# Side-chain chemistry at a minibinder interface with bacteriohemerythrin

The helical surface of Brachyspira bacteriohemerythrin posed a mixed chemical problem. Aromatic and aliphatic side chains lay among amides and charged groups, so a binder had to cover nonpolar surface while compensating polar groups for the water they lost. A script made substitutions in a 92-residue minibinder, and each round started from the best design so far, called the template. All complexes were modelled and all binding outcomes predicted from them, with nothing measured.

Target sequence: MDWSESYNTNNEHIDEQHKKLLNFINDIYSAIYEEDEDRVKNVFNMTLDYTKYHFADEEKLQKENADRYKKIKEHFEQHRSFENLVSKKISELNTSNNWKNTALDMANILSKWLIQHIGVWDKEFVKIAGI

Starting binder sequence: NKKKLKKLYKKFKKILKRLEKLVKGSEEQDYIDLGNRVSDAKFDLGNLDIDSPEFKQIMDIYLLNLIIRTKHIDKKINKELKQIHKDLKKVQ

Predicted complex (target, then binder):
């Protein structure tokens, strides 16, 4: 998956973190293609850890701009829902009889969620906050 | 390059039809899973405006999935999907 100009929030800090998330997703697909189950599990865990870090950093910025950005509650709920989904899917991957199918389904869900979230919610936040 | 994207999508749809034929009636789990993802690709891309900014990326996601799934099922289709994926990267 390549970076799209449509993903640019025009905040350099946020855009760099989103590019790192995309790189993690591409590494997941590469690991699945190479059929490296241990690497797939490791990269999913690293992706979750970085996602939590990115969301925490972004949420700090949102709180600092609460006078202008009024969708903080809904935005946090999306972040929690995604973190919970990824954690649940990692647990399923560890117990799955067909790890490759489970990993591919997880990778597609993560990819679709990421491009929709950063292209809509994060761009709106940066625009409204003026940061 | 909307014309290039439309051309690649037509090629992809032809491969999706070939995959439907390949998996039809199979009881092997890998073929069942492949068939389900072909159906998902047809549904998701069929419900997106090809001019939307997300169409190319959703098509890329399904190409990656089907390239992985066809690696050990059909070498000819796998190679054709890889070529579409390579050409899709050139579309802006």
């Amino acid at each position: 998956m390549d970076w799209s100009e449509s993903y640019n929030t025009n905040n350099e800090h946020i855009d760099e973190q989103h590019k790192k998330l995309l790189n993690f997703i591409n590494d997941i697909y590469s690991a699945i293609y190479e059929e490296d189950e241990d690497r797939v599990k490791n990269v999913f865990n690293m992706t979750l850890d970085y996602t939590k870090y990115h969301f925490a950093d972004e949420e700090k910025l949102q709180k600092e701009n609460a006078d202008r950005y009024k969708k903080i509650k809904e935005h946090f709920e999306q972040h929690r829902s995604f973190e919970n989904l990824v954690s649940k899917k990692i647990s399923e991957l560890n117990t799955s009889n067909n790890w490759k199918n489970t990993a591919l389904d997880m990778a597609n869900i993560l990819s679709k969620w990421l491009i929709q979230h950063i292209g809509v919610w994060d761009k709106e936040f940066v625009k409204i906050a003026g940061i | 390059n909307k014309k290039k994207l439309k051309k690649l999508y037509k090629k992809f749809k032809k491969i999706l039809k070939r995959l439907e034929k390949l998996v039809k009636g199979s009881e092997e789990q890998d073929y069942i899973d492949l068939g389900n993802r072909v159906s998902d690709a047809k549904f998701d891309l069929g419900n997106l405006d090809i001019d939307s900014p997300e169409f190319k990326q959703i098509m890329d996601i399904y190409l990656l999935n089907l390239i992985i799934r066809t690696k050990h099922i059909d070498k000819k289709i796998n190679k054709e999907l890889k070529q579409i994926h390579k050409d899709l990267k050139k579309v802006q």

In the starting model, binder helix 3 supplied most of the interface, running from target Ile115 past Asn108 to Tyr33 and Glu35, with binder helices 2 and 4 adding further contacts. Below, target residues are labelled as such, and all others belong to the binder.

## Helix 2 and the two ends of helix 3

In round 1, following D33N and E54L, the binder was predicted to bind more tightly. On helix 2, Asn33 kept the aspartate's contact with target Asn101 and added a hydrogen bond to it. On helix 3, Leu54 reached target Ile115, whereas Glu54 had lacked a steady partner. Either the amide pairing or the nonpolar contact could have explained the gain, and both substitutions entered the template.

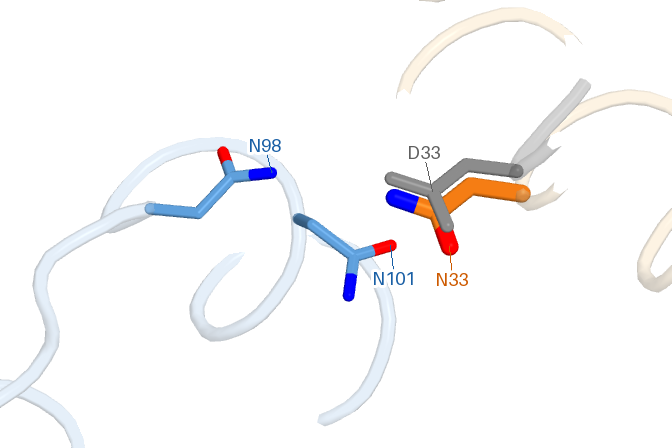
D33N is shown near target Asn98 and Asn101, with the old side chain gray, the new one orange and target residues blue. Only one of the repeated predictions is pictured each time, with dashes for its possible hydrogen bonds; some don't hold up in repeat predictions, and the text doesn't count them.

After D30L, D60N, K71G and K89P in round 2, the modelled complex showed greatly impaired binding. Asp30, Asp60 and Lys89 had only grazed the target, but Lys71 had lain against target Tyr33, hydrogen-bonded to its backbone and formed a salt bridge with target Glu35. The variant could not be placed reliably. Losing the lysine may have mattered, as may putting glycine and proline into helices.

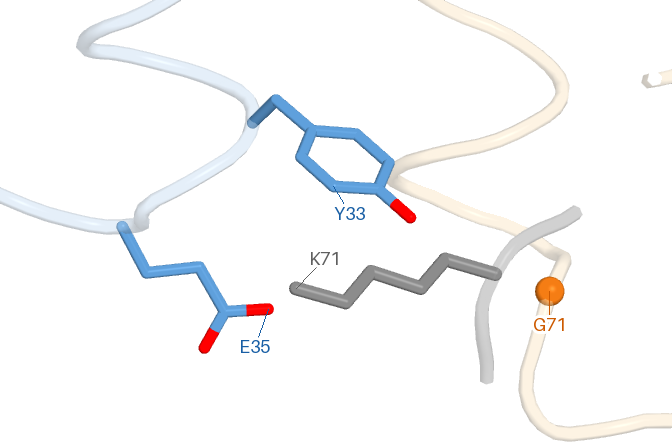
K71G is shown near target Tyr33 and Glu35, with the variant overlaid on the template's pose.

K71I alone, in round 3, was expected to lower affinity sharply. Isoleucine still touched target Tyr33, but it had no ammonium group to bond with that residue's backbone or pair with target Glu35. Nonpolar contact alone therefore seemed insufficient here.

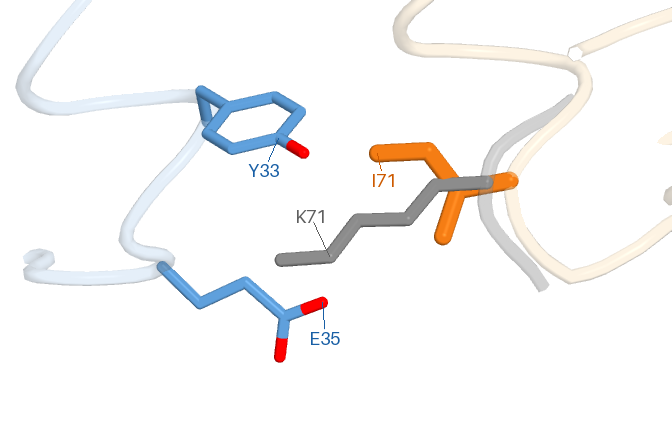
K71I is shown beside target Tyr33 and Glu35.

With I68R in place in round 4, the binder was predicted to fall far short of the template. Ile68 had sat against a hydrophobic patch formed by target Ile32, Tyr33 and Leu104. No dependable pose emerged for the variant, plausibly because a long, charged side chain was costly to bury there.

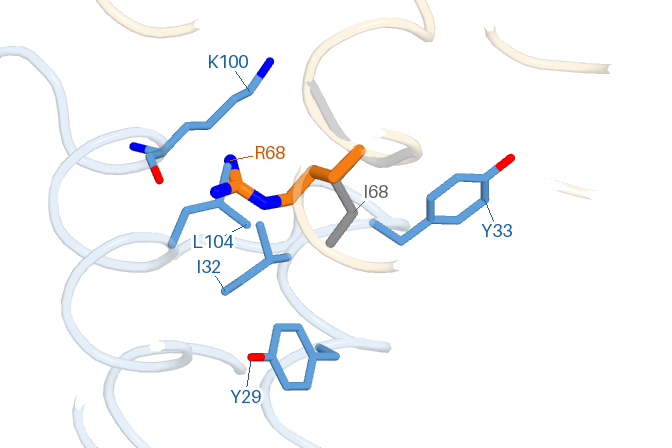
I68R is overlaid on the template's pose among target Tyr29, Ile32, Tyr33 and Leu104.

In round 5, K71V greatly weakened predicted binding. Like isoleucine, valine retained contact with target Tyr33 while giving up the lysine's hydrogen bond and salt bridge. The bond from Asn33 to target Asn101 also disappeared. The result again suggested that position 71 needed a polar tip on a long side chain.

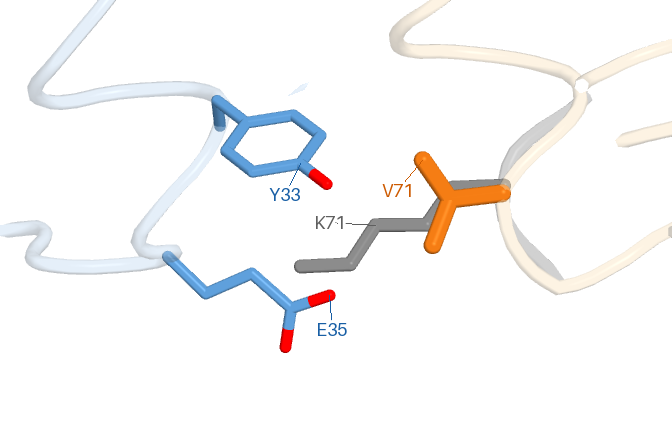
K71V is shown beside target Tyr33 and Glu35.

## Charged and nonpolar positions along helix 3

Relative to the template, L54N, I58K, I61M and K71N in round 6 made the computed interaction much weaker. Leu54 had covered target Ile115, with Ile58 at the fringe of that contact, while Ile61 had nestled among target Met1, Asn108, Ser111 and Lys112. The variant's placement was uncertain, and the effect of changing these nonpolar residues could not be separated from that of losing Lys71.

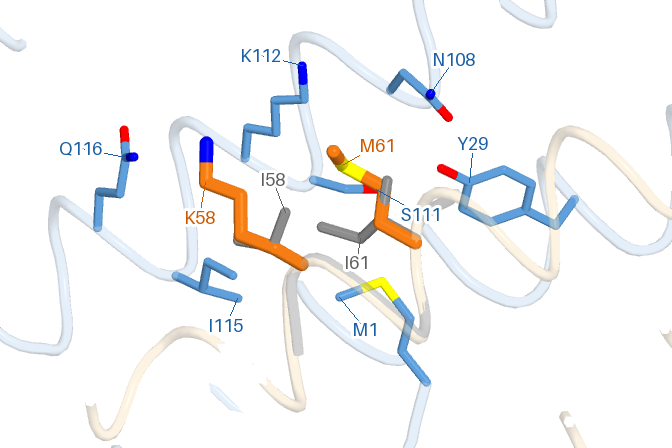
I61M and I58K are overlaid on the template's pose near target Met1, Asn108, Ser111, Lys112 and Ile115.

Following R69M and K71Y in round 7, the binder was predicted to bind far less tightly. Met69 preserved the arginine's contact with target Leu104, but not its hydrogen bond to target Asn101 or salt bridge with target Asp105. Tyr71 met target Tyr33 without reproducing the lysine's polar bonds. Asn65 also lost its hydrogen bond to target Asn108, so several polar losses could have contributed.

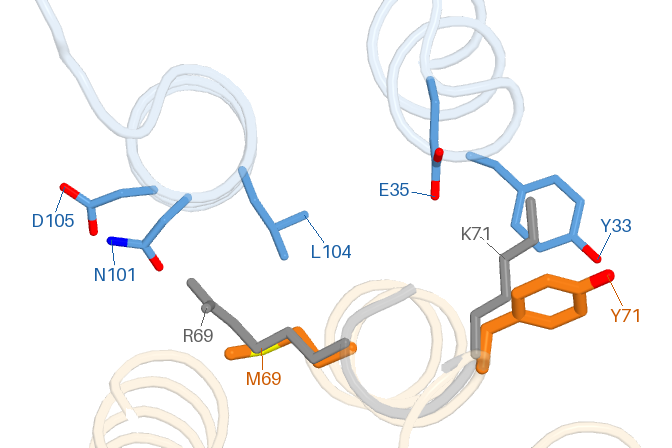
R69M and K71Y are shown with target Tyr33, Glu35, Asn101, Leu104 and Asp105.

Q57I, D60L, R69W and K71Y, combined in round 8, were expected to lower affinity substantially. Ile57 added target Ile115 to the glutamine's contact with target Tyr7, while Leu60 found no steady partner. Trp69 lay against target Asn101 and Leu104, and Tyr71 against target Tyr33, but both positions lost their hydrogen bonds and salt bridges. The added hydrophobic surface apparently did not compensate.

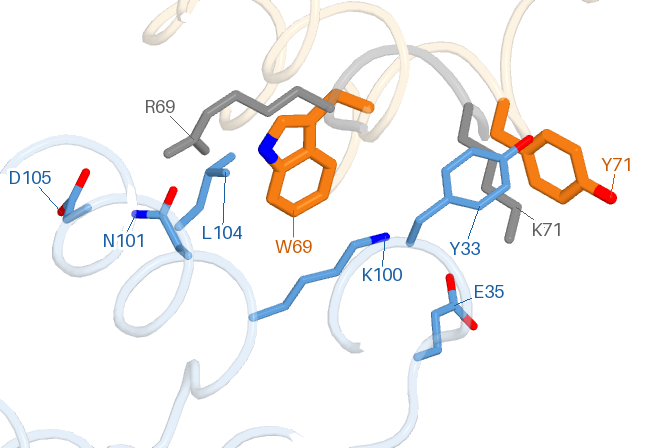
R69W and K71Y are shown with target Tyr33, Glu35, Asn101, Leu104 and Asp105.

With Y62F and K71E in round 9, the modelled binder appeared to underperform the template. Phe62 stayed against target Lys112 but lacked the hydroxyl that had bonded to it. Glu71 touched target Tyr33 without the backbone hydrogen bond and could not pair with the like-charged target Glu35. The contacts did not explain why this variant suffered less than those with isoleucine or valine at position 71.

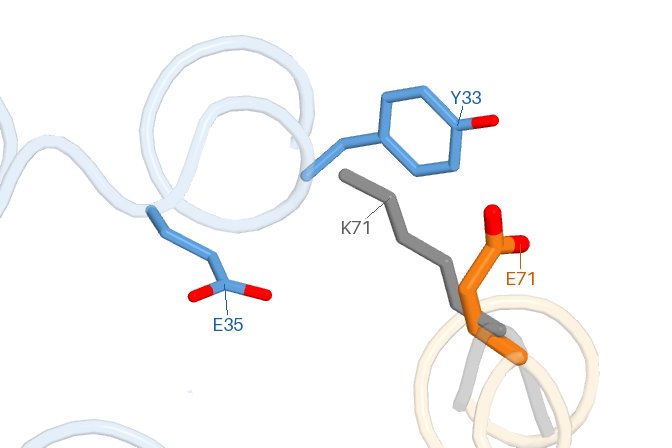
K71E is shown beside target Tyr33 and Glu35.

In round 10, L54K severely weakened predicted binding. Lysine gained a hydrogen bond to target Gln116 but gave up the leucine's packing against target Ile115. This isolated substitution suggested that nonpolar contact was worth more at position 54 than a hydrogen bond for which water could compete.

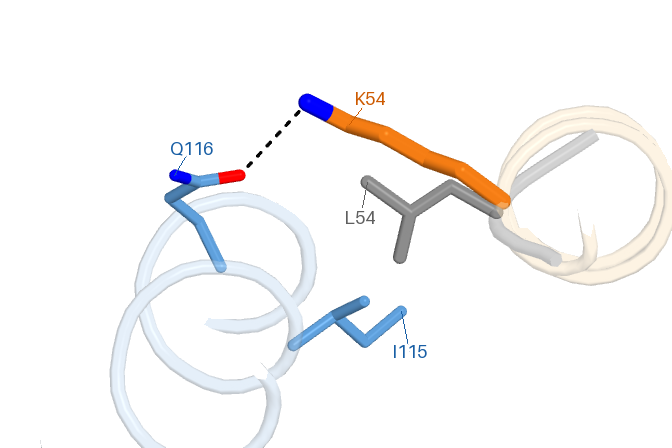
L54K is shown beside target Ile115 and Gln116.

Compared with the template, Q57R and I68T in round 11 made the predicted interaction far weaker. Gln57 had rested on target Tyr7, and Ile68 on target Ile32, Tyr33 and Leu104. The smaller, more polar threonine may have covered that patch poorly, but the variant had no reliable pose, and the arginine could also have been responsible.

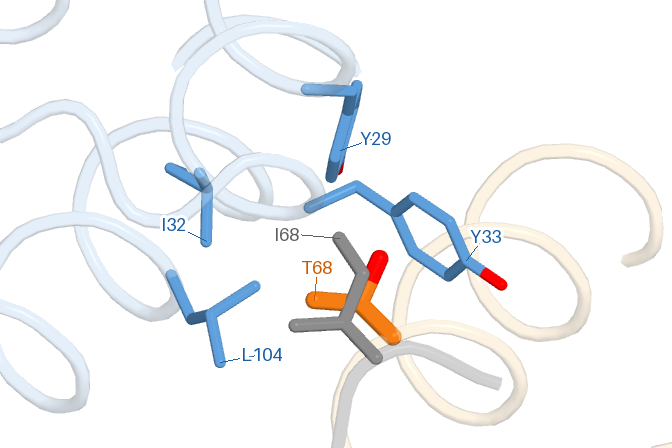
I68T is shown with target Tyr29, Ile32, Tyr33 and Leu104.

## The middle of helix 3 and its flanks

Following L54K, I58V, D60P and N65L in round 12, the binder was expected to bind much less tightly. Ile58 and Asp60 had been marginal contacts, whereas Asn65 had hydrogen-bonded to target Asn108, which a leucine side chain cannot do. No convincing binding arrangement was found. L54K had already been costly alone, and proline may also have distorted helix 3.

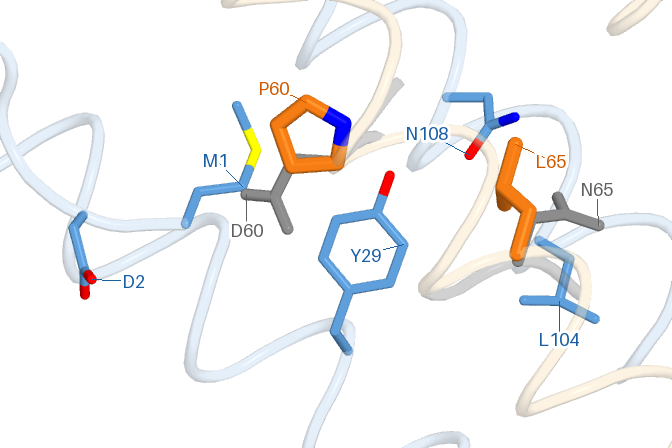
N65L and D60P are overlaid on the template's pose near target Met1, Asp2, Leu104 and Asn108.

After N33D and R69M in round 13, the complex showed essentially unchanged predicted binding, and the template was kept. Asp33 hydrogen-bonded to target Asn98 instead of target Asn101. Met69 retained contact with target Leu104 but lost the arginine's bonds to target Asn101 and Asp105. Meanwhile, Arg37 on helix 2 gained a hydrogen bond to target Asn101 and contact with target Leu104, possibly standing in for Arg69. This tolerance pointed to K71Y as the likelier liability in round 7.

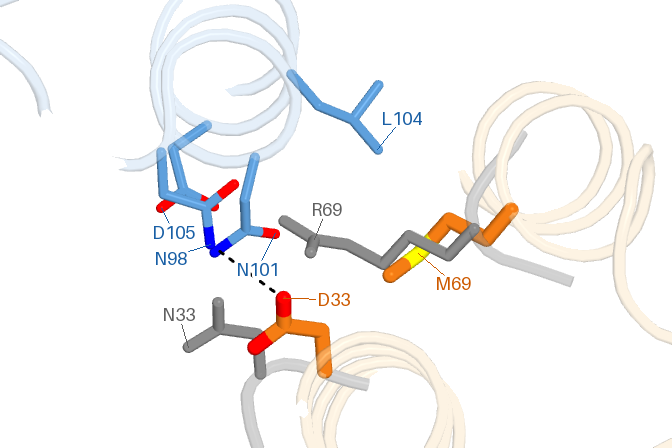
R69M and N33D are shown with target Asn98, Asn101, Leu104 and Asp105.

D60T, in round 14, was expected to raise affinity and was carried into the template. Asp60 had only brushed target Met1 and Asp2, whereas threonine packed against target Met1. Its methyl group probably suited the methionine, and removing a negative charge near target Asp2 may also have helped.

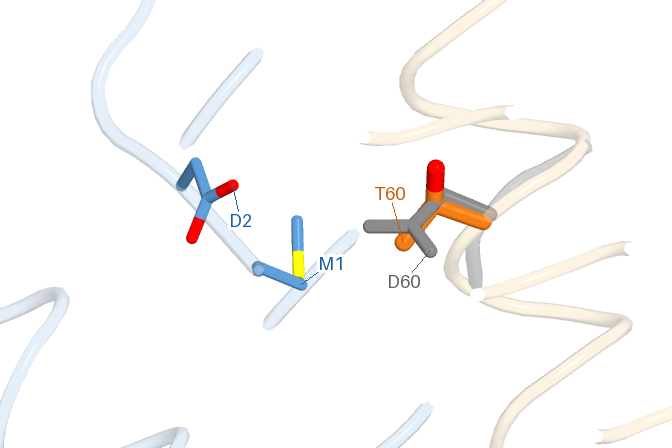
D60T is shown beside target Met1 and Asp2.

With Q57R and L64A in round 15, the binder was predicted to trail the new template by a wide margin. Gln57 had contacted target Tyr7, and Leu64 had leaned on target Tyr29. Alanine was probably too short to cover that ring, but the variant could not be positioned with confidence, and neither substitution was tested alone.

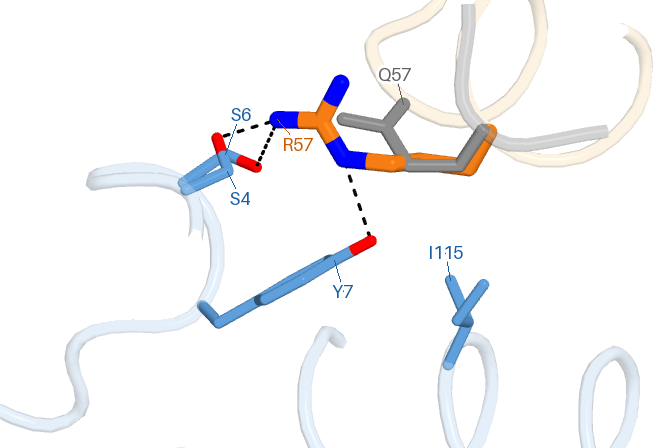
Q57R is shown with target Ser4, Ser6, Tyr7 and Ile115.

In round 16, L54G, I61V, Y62F and L64W greatly weakened computed binding. Gly54 lost contact with target Ile115, the shorter Val61 no longer reached target Lys112, and Phe62 could not hydrogen-bond to that lysine. Trp64 touched target Tyr29, as leucine had, without gaining another partner. The decline may have reflected these losses together.

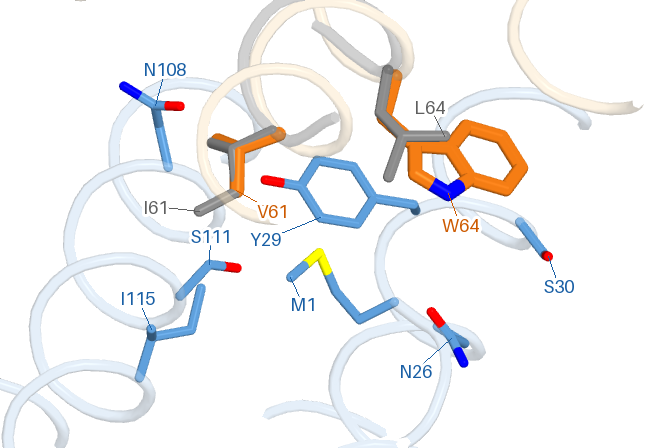
I61V and L64W are shown with target Met1, Tyr29, Asn108 and Ser111.

Relative to the template, K24A, D44E, I58Y and R69M in round 17 made the predicted interaction stronger, and all four were adopted. Loop position 24 had no steady target contact before or after, and Glu44 preserved the aspartate's salt bridge with target Lys112. Tyr58 kept the isoleucine's contact with target Ile115, added packing against target Lys112 and hydrogen-bonded to target Gln116. Met69 retained only the contact with target Leu104, while Arg37 again engaged target Asn101 and Leu104. The tyrosine's ring and hydroxyl offered a plausible explanation for the gain, although their contribution was not isolated.

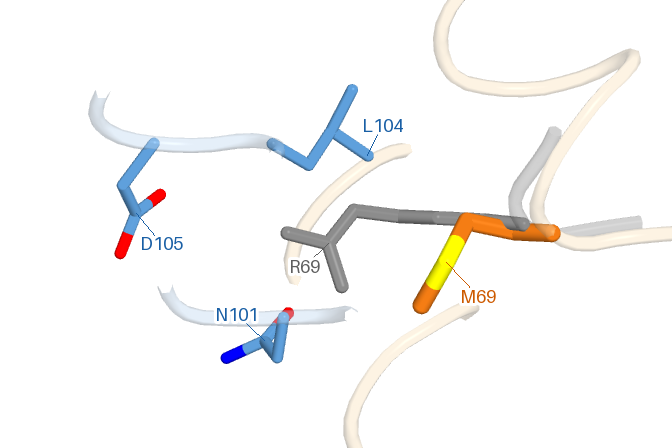
R69M is shown beside target Asn101, Leu104 and Asp105.

Following N33D, Y58I, N65M and H72N in round 18, the binder was predicted to bind far less tightly. Ile58 touched target Lys112 but lost the tyrosine's contacts with target Ile115 and Gln116. Met65 lay against target Asn108 without the asparagine's hydrogen bond. Asn72 still bonded to target Glu35 but lacked the histidine's packing, and Asp33 gained a bond to target Asn98. The losses at positions 58 and 65 were plausible causes, though neither could be singled out.

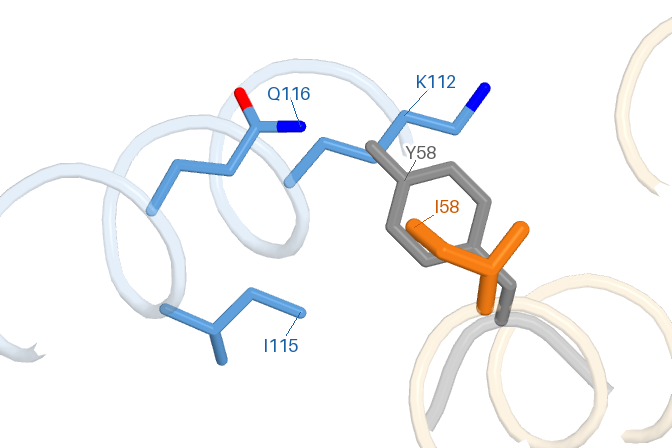
Y58I is shown beside target Lys112, Ile115 and Gln116.

## The interface as a whole

The round 17 design was the best overall, with predicted binding far better than that of the starting binder. It carried K24A, D33N, D44E, E54L, I58Y, D60T and R69M, and its interface was modelled with confidence.

Final binder sequence: NKKKLKKLYKKFKKILKRLEKLVAGSEEQDYINLGNRVSDAKFELGNLDIDSPLFKQYMTIYLLNLIIMTKHIDKKINKELKQIHKDLKKVQ

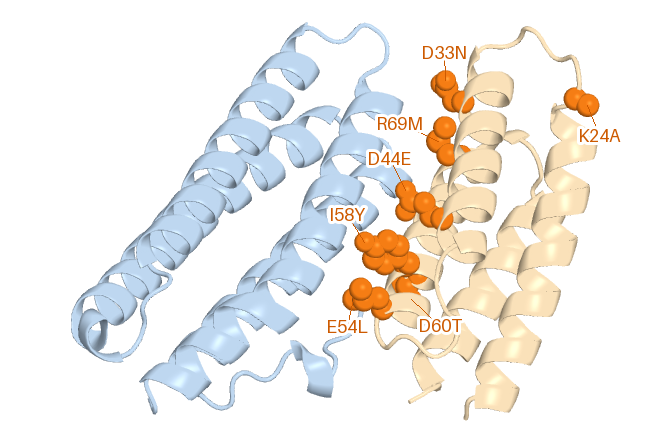
The final complex is shown with the target pale blue, the binder pale orange and the side chains that differ from the start as orange spheres.

The predictions favored a helix that covered the target's nonpolar patches while keeping particular polar bonds. Single substitutions gave the clearest support to leucine at 54 against target Ile115, threonine at 60 against target Met1, a hydrophobic isoleucine at 68 against target Ile32 and Tyr33, and lysine at 71. In the final model, Lys71 kept its hydrogen bond to the backbone of target Tyr33 but not its salt bridge, suggesting that its value went beyond charge pairing.

Combined substitutions gave more tentative support to tyrosine at 58 for target Ile115 and Gln116, aliphatic bulk at 61 and 64, a hydroxyl at 62 for target Lys112, and an amide at 65 for target Asn108. Arg37 and an acidic residue at 44 supplied salt bridges to target Asp105 and Lys112, and methionine was tolerated at 69 when Arg37 bonded to target Asn101. The predictions disfavored charge at 54 or 68, every tested replacement of Lys71 and, less conclusively, glycine or proline within the contacting helices.